Varying a nanobody against a Coriobacteriia toxin

The target, a toxin from Coriobacteriia or possibly one domain of it: MLFEYDEHKNESNIEKHKVSFEEAQEIWDDPDLIVLPARKRGEKRKLAIGATYAAIFSVVHTMRGEAIRLISARRATEKEVRRYEQGKNER

The starting nanobody: QVQLVESGGGLVQAGGSLRLSCAASRYSLSRFDTAWFRRAPGKEREFVAAINRDGSSTYYADSVKGRFTISRDHAKNTVSLQMNSLRPEDTAVYYCAIQFGGMPLTEEDWYDYWGQGTRVTVSA

Predicted complex (target, then binder):
């Protein structure tokens, strides 16, 4: 997978959410990753929910060609974790 | 990166059958929802059929219901489209596309990775 992001947004994300985009992008190695449509404000976006060894993350992103452009990342909410576990068990 | 290769296209007479196959390199298709879309000459690309990543849900365009069957082979890492009772209006380039699971299955704009297409021609 190819990833890209704005360095200033990564710095802001670390300050706000205590999660780097480098850490969050690891969820794309999770075979149980789920992706949902995200709220759009003139731009189509997606929400990925997946696990690393450390935590379950929720990552807002868009596609730039074949690259995944990260927009924001945080630890998943309780509702998002339930959605992720439901998708995992329905396999 | 992710590369999809369609195969199985060709020339067939009306009433005949073809089986299309979609194979992925470097990634297991079991991680992805998979769909077939088609583009007929002079027309916009349209949805044909989709199967979710574990195979539990399938969807078909009304125009192909009962004639086409989408299926998944986890061992061969392929998704296939069995096309029976073919009609001249089924003539098109057929594209395989994938997206991560959880997205609407019938909307082409959500599909991230696309094959180059395989041509199907159905003669009268």

The site centers on the target strand from Ile34 to Pro37. The binder's CDR3 loop pairs backbone to backbone with target Val35 and reaches Met1, Trp28 and Lys46, while CDR1 and CDR2 add hydrogen bonds. Numbering runs sequentially along each chain, not by an antibody scheme.

Nothing here is measured: structures and outcomes alike come from computer prediction. Each round makes swaps in the incumbent, the best binder so far.

True or false: tryptophan in place of Tyr27, with serine in place of Gly101, changes binding very little? Tyr27 hydrogen-bonds to target Met1, and Gly101 pairs with the Val35 backbone. False; predicted binding deteriorates sharply. No reliable complex emerges, and this round alone cannot separate the swaps.

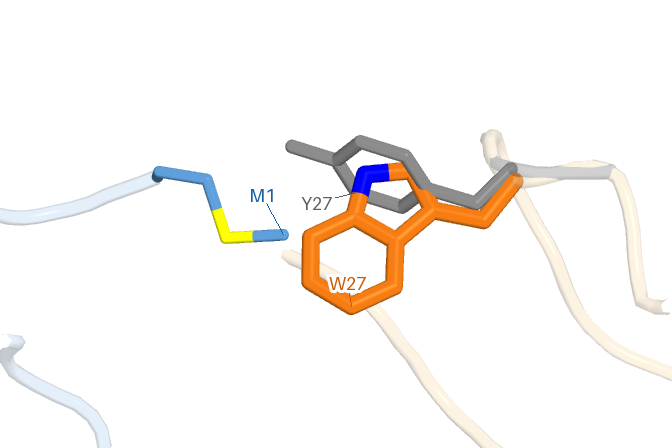
Tryptophan (orange) in place of Tyr27 (gray), overlaid on the incumbent's pose, with target Met1 (blue). These views use one predicted model apiece and draw its polar contacts as dashes; only those that persist from model to model count as bonds in the text.

Does proline in place of Arg53, with arginine in place of Asp109, improve recognition? Arg53 hydrogen-bonds to the target backbone at Asp32 and Leu33; Asp109 grazes Lys44. No, predicted recognition worsens greatly. Proline cannot donate those bonds and arginine may repel Lys44, so either could be responsible.

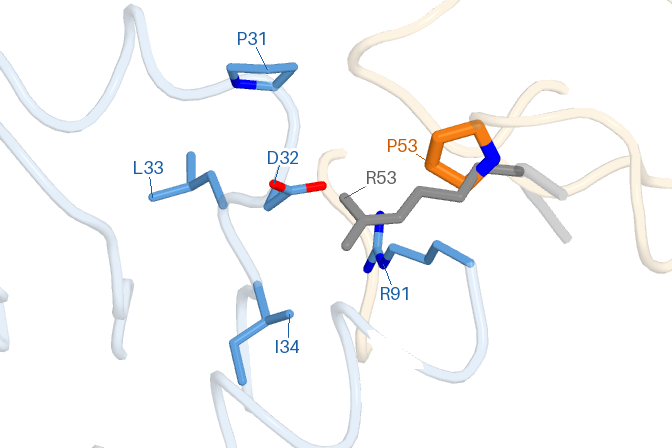
Proline in place of Arg53, with target Pro31 to Ile34 and Arg91.

Weaker or stronger: the binder with isoleucine in place of Gly102, which only brushes target Val35, Leu36 and Pro37? Much weaker, by prediction. Despite its light contact, glycine may be what lets the loop lie close to the strand.

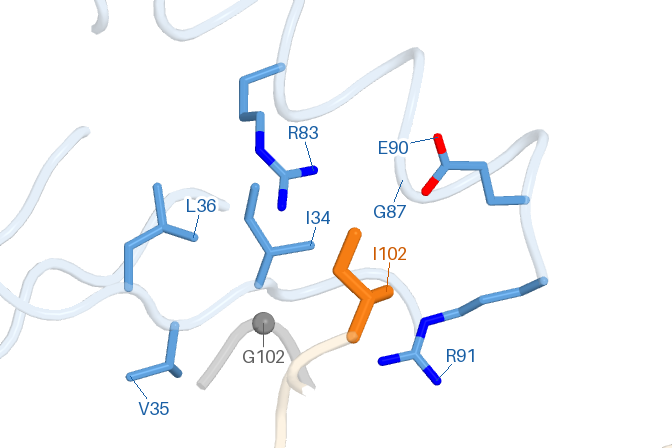
Isoleucine in place of Gly102, with target Ile34 to Leu36, Arg83 and Arg91.

True or false: aspartate in place of Arg53, with valine in place of Met103, binds less tightly than the incumbent? Arg53 sits near the like charge of target Arg91; Met103 lies against Val35 to Pro37 and Lys46. True, far less tightly in the model. Any relief of repulsion seems outweighed, though by which swap is unclear.

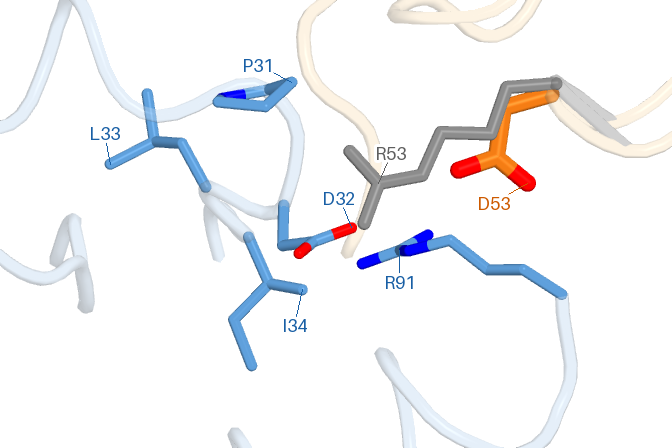
Aspartate in place of Arg53, overlaid on the incumbent's pose, with target Asp32, Leu33 and Arg91.

Is leucine in place of Gly101, with tyrosine in place of Trp110, better, worse or the same? Gly101 pairs with target Val35, and Trp110 rests against Pro37, Lys44 and Lys46. Far worse, as computed. Disturbed backbone pairing, a smaller ring or both could explain it.

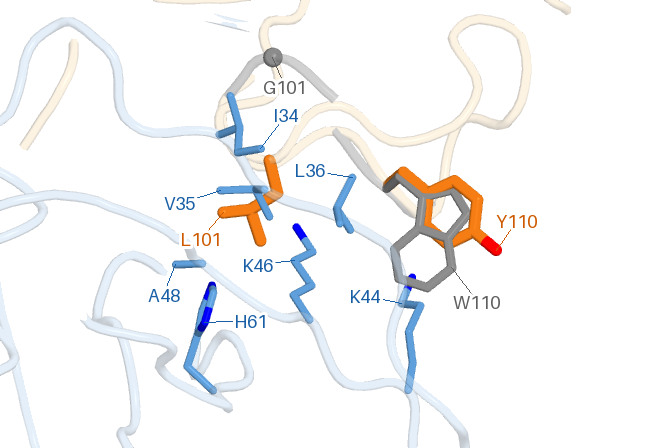
Leucine in place of Gly101 and tyrosine in place of Trp110, overlaid on the incumbent's pose, with target Val35, Lys44 and Lys46.

What does valine in place of Trp110 do on its own, taking the ring away from target Pro37, Lys44 and Lys46? It loosens the predicted interaction. The binder's placement becomes uncertain; valine is probably too short to cover the proline and the lysines' hydrocarbon stems.

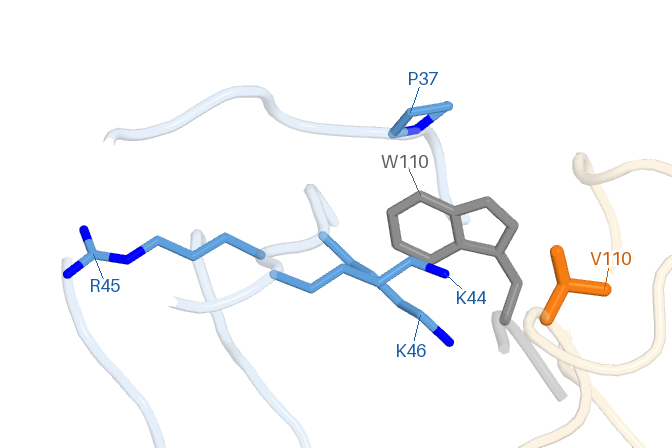
Valine in place of Trp110, with target Pro37 and Lys44 to Lys46.

True or false: alanine in place of Met103, which contacts target Val35 to Pro37 and Lys46, changes binding very little? True, as predicted, and the incumbent stays. The packing disappears but the backbone bond to Val35 survives, suggesting that the main chain matters more here.

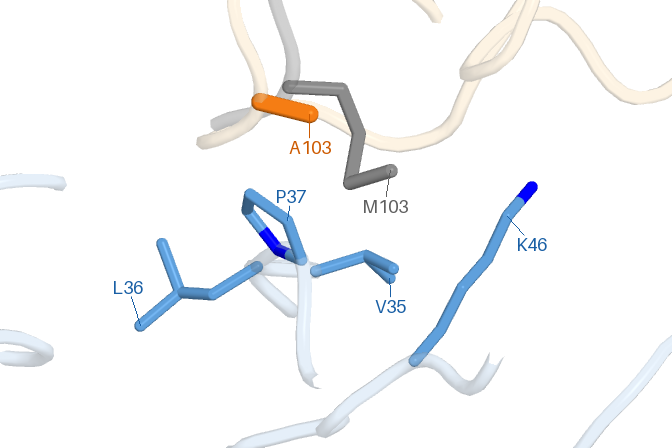
Alanine in place of Met103, with target Val35 to Pro37 and Lys46.

Does valine in place of Gly102, which skims the target strand, improve recognition? No, modelled recognition is far poorer. Valine, like isoleucine, branches close to the backbone and may crowd the strand or restrict a bend that glycine allows.

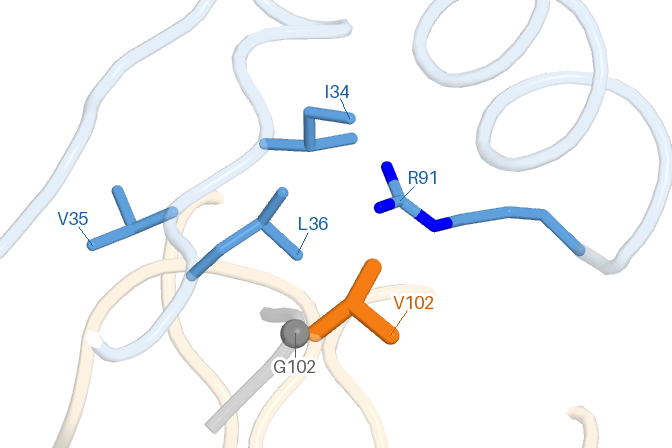
Valine in place of Gly102, with target Ile34 to Leu36 and Arg91.

Weaker or stronger: tyrosine in place of both Arg53 and Asp109? The arginine bonds to the target backbone at Asp32 and Leu33; the aspartate just reaches Lys44. Much weaker, the model says. No dependable pose shows which ring is at fault.

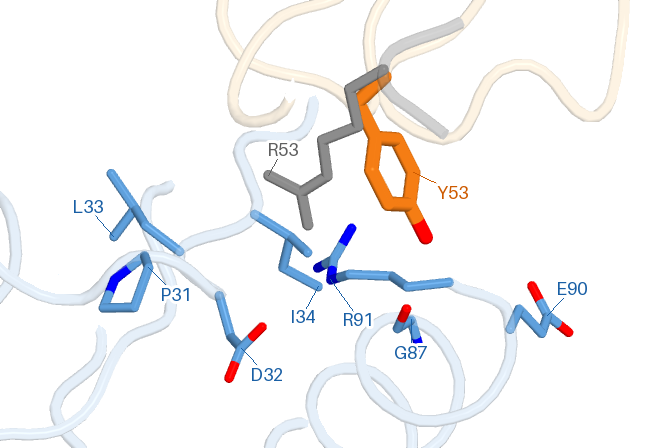
Tyrosine in place of Arg53, overlaid on the incumbent's pose, with target Asp32, Leu33, Glu90 and Arg91.

True or false: arginine in place of Phe100, which nestles among target Met1, Trp28, Leu33 and Val35, binds less tightly? True; predicted binding falls steeply. Burying a charge in this hydrophobic patch is probably costly.

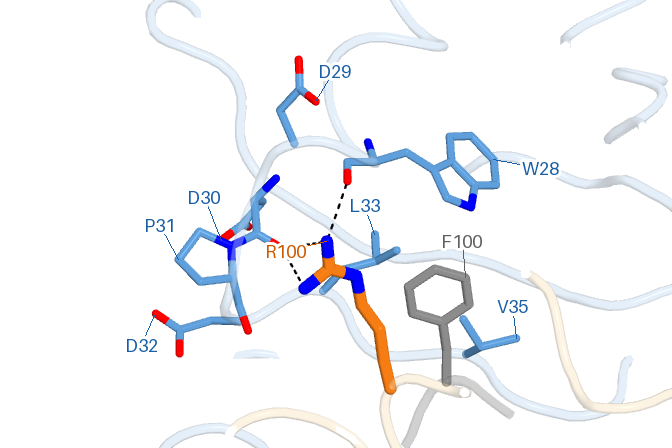
Arginine in place of Phe100, with target Trp28 to Leu33 and Val35.

Is serine in place of Gly101, the backbone partner of target Val35, better, worse or the same on its own? Far worse in the prediction, so this swap could account for the first round's result. Even a small side chain may shift the loop's preferred shape.

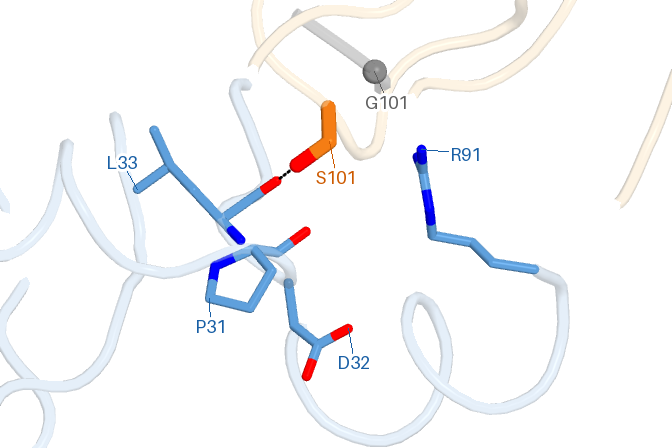
Serine in place of Gly101, with target Pro31 to Leu33 and Arg91.

What does tyrosine in place of Gly101 do at that same pairing with target Val35? It greatly loosens the modelled interaction. Since small serine and large tyrosine fare alike, backbone geometry seems a likelier cause than size alone.

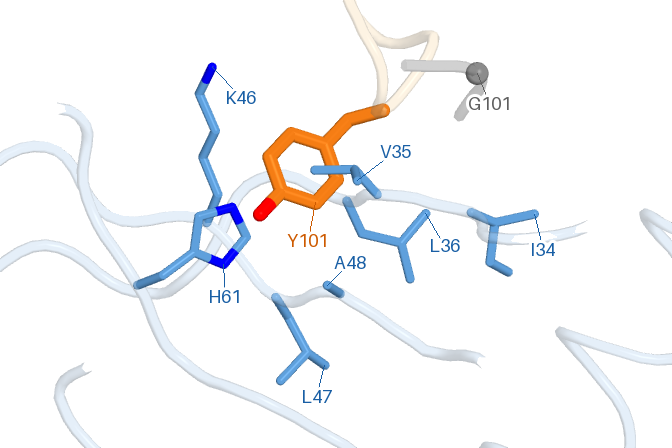
Tyrosine in place of Gly101, overlaid on the incumbent's pose, with target Ile34 to Leu36, Lys46 and His61.

True or false: histidine in place of Arg53, with glutamate in place of Asp112, changes binding very little? Arg53 bonds to the target backbone; Asp112 forms a salt bridge with target Lys46 and touches Met63. False; computed binding deteriorates badly. Histidine may fall short, or glutamate overreach, but neither is tested alone.

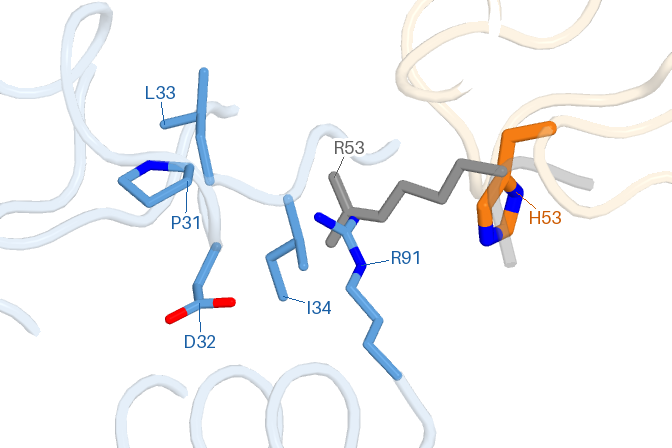
Histidine in place of Arg53, with target Pro31 to Ile34 and Arg91.

Does isoleucine in place of Phe100 improve recognition of the patch formed by target Met1, Trp28, Leu33 and Val35? No, predicted recognition worsens severely. Together with the arginine result, this suggests the patch needs a broad, flat ring as well as hydrophobicity.

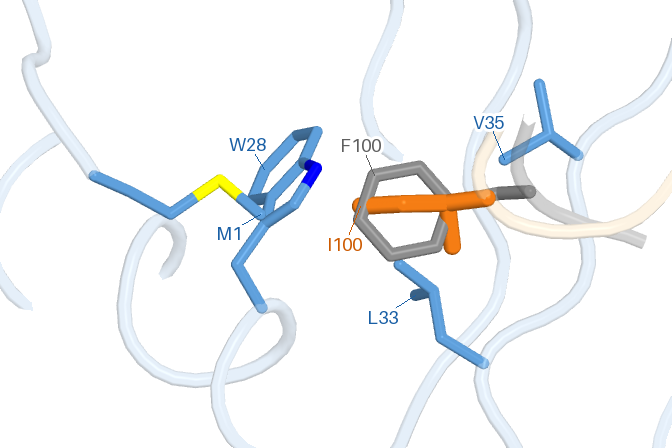
Isoleucine in place of Phe100, with target Met1, Trp28, Leu33 and Val35.

Weaker or stronger: proline in place of Gly101, at the backbone pairing with target Val35? Stronger, by prediction, and this becomes the incumbent. Pro101 keeps the pairing and touches target Arg91, while binder Arg53 shifts its hydrogen bonding from the Asp32 and Leu33 backbone to that of Pro31. Proline's ring may fix a loop shape that glycine permits and the other replacements disfavor.

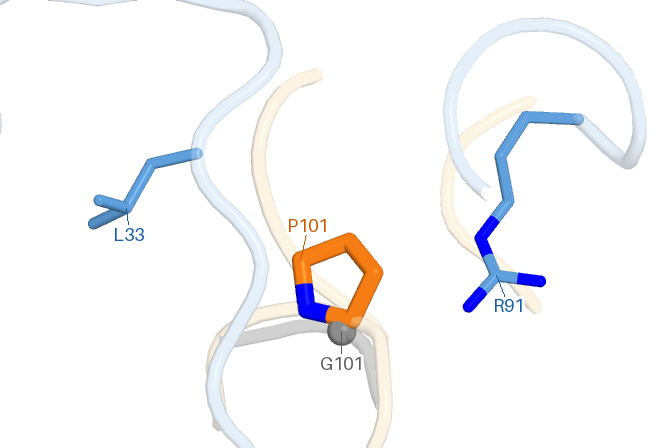
Proline in place of Gly101, with target Leu33 and Arg91.

True or false: threonine in place of Pro101, which meets target Val35 and Arg91, binds less tightly than the new incumbent? True, much less tightly as modelled. The complex is no longer well defined, consistent with losing proline's constraint.

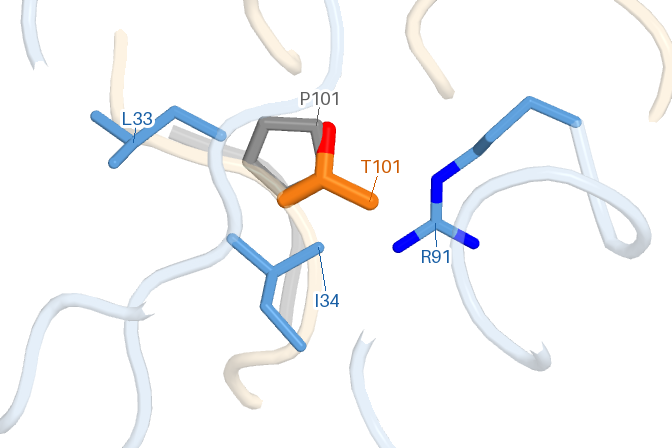
Threonine in place of Pro101, overlaid on the incumbent's pose, with target Leu33, Ile34 and Arg91.

Is tryptophan in place of Asp54, which leans on target Arg91, better, worse or the same? Better, as computed, and it is carried forward with Pro101. Trp54 lies against target Glu90, and binder Arg53 no longer sits close to Arg91. Broader packing and less charge repulsion may both help.

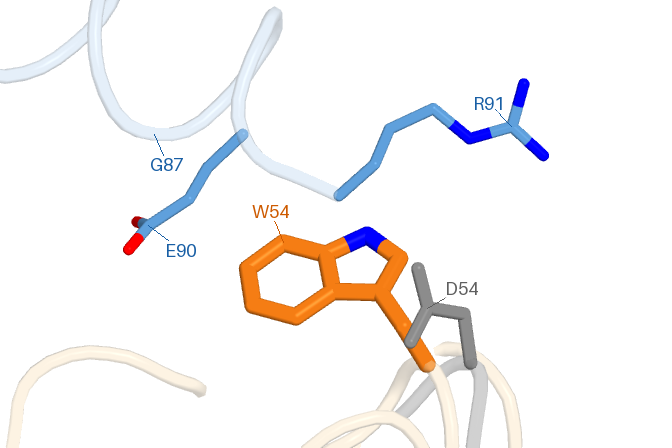
Tryptophan in place of Asp54, with target Gly87, Glu90 and Arg91.

What does glutamate in place of Asp109, with tryptophan in place of Tyr113, do to the interaction? Asp109 grazes target Lys44, and Tyr113 now touches Met63 and Glu66. The pair tightens the predicted interaction, and both swaps are kept. The Glu109 backbone hydrogen-bonds to Lys44, and Trp113 settles against target Met1. Either contact could supply the gain.

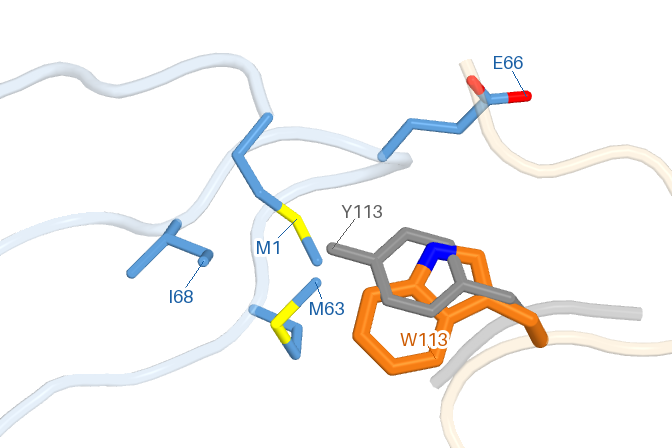
Tryptophan in place of Tyr113, with target Met1, Met63, Glu66 and Ile68.

The best design overall carries Trp54, Pro101, Glu109 and Trp113, and ranks far above the start with a confidently predicted interface: QVQLVESGGGLVQAGGSLRLSCAASRYSLSRFDTAWFRRAPGKEREFVAAINRWGSSTYYADSVKGRFTISRDHAKNTVSLQMNSLRPEDTAVYYCAIQFPGMPLTEEEWYDWWGQGTRVTVSA

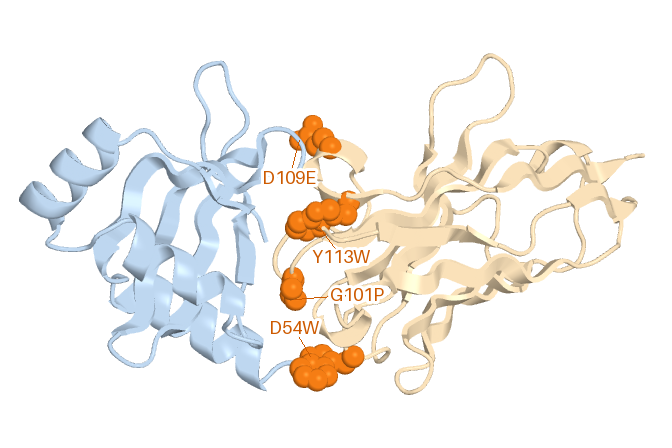
The final complex, with the target pale blue, the binder pale orange and the changed side chains as orange spheres.

The predictions favor a binder that pairs its backbone with target Val35, using proline at 101 and glycine at 102, with either methionine or alanine at 103. They favor large aromatics on either side: Phe100 in the target's hydrophobic patch around Trp28, and Trp110 across Pro37, Lys44 and Lys46. Tryptophan also suits position 54, beside the target's tail, where it contacts Arg91 in the final model. Glu109 and Trp113 are supported only as a pair.

The best model also keeps hydrogen bonds from binder Tyr27, Arg31 and Arg53 to the target backbone, and the salt bridge from Asp112 to target Lys46, though no round isolates their worth. The predictions argue against serine, threonine or tyrosine at 101, branched side chains at 102, and giving up the aromatic ring at 100 or 110.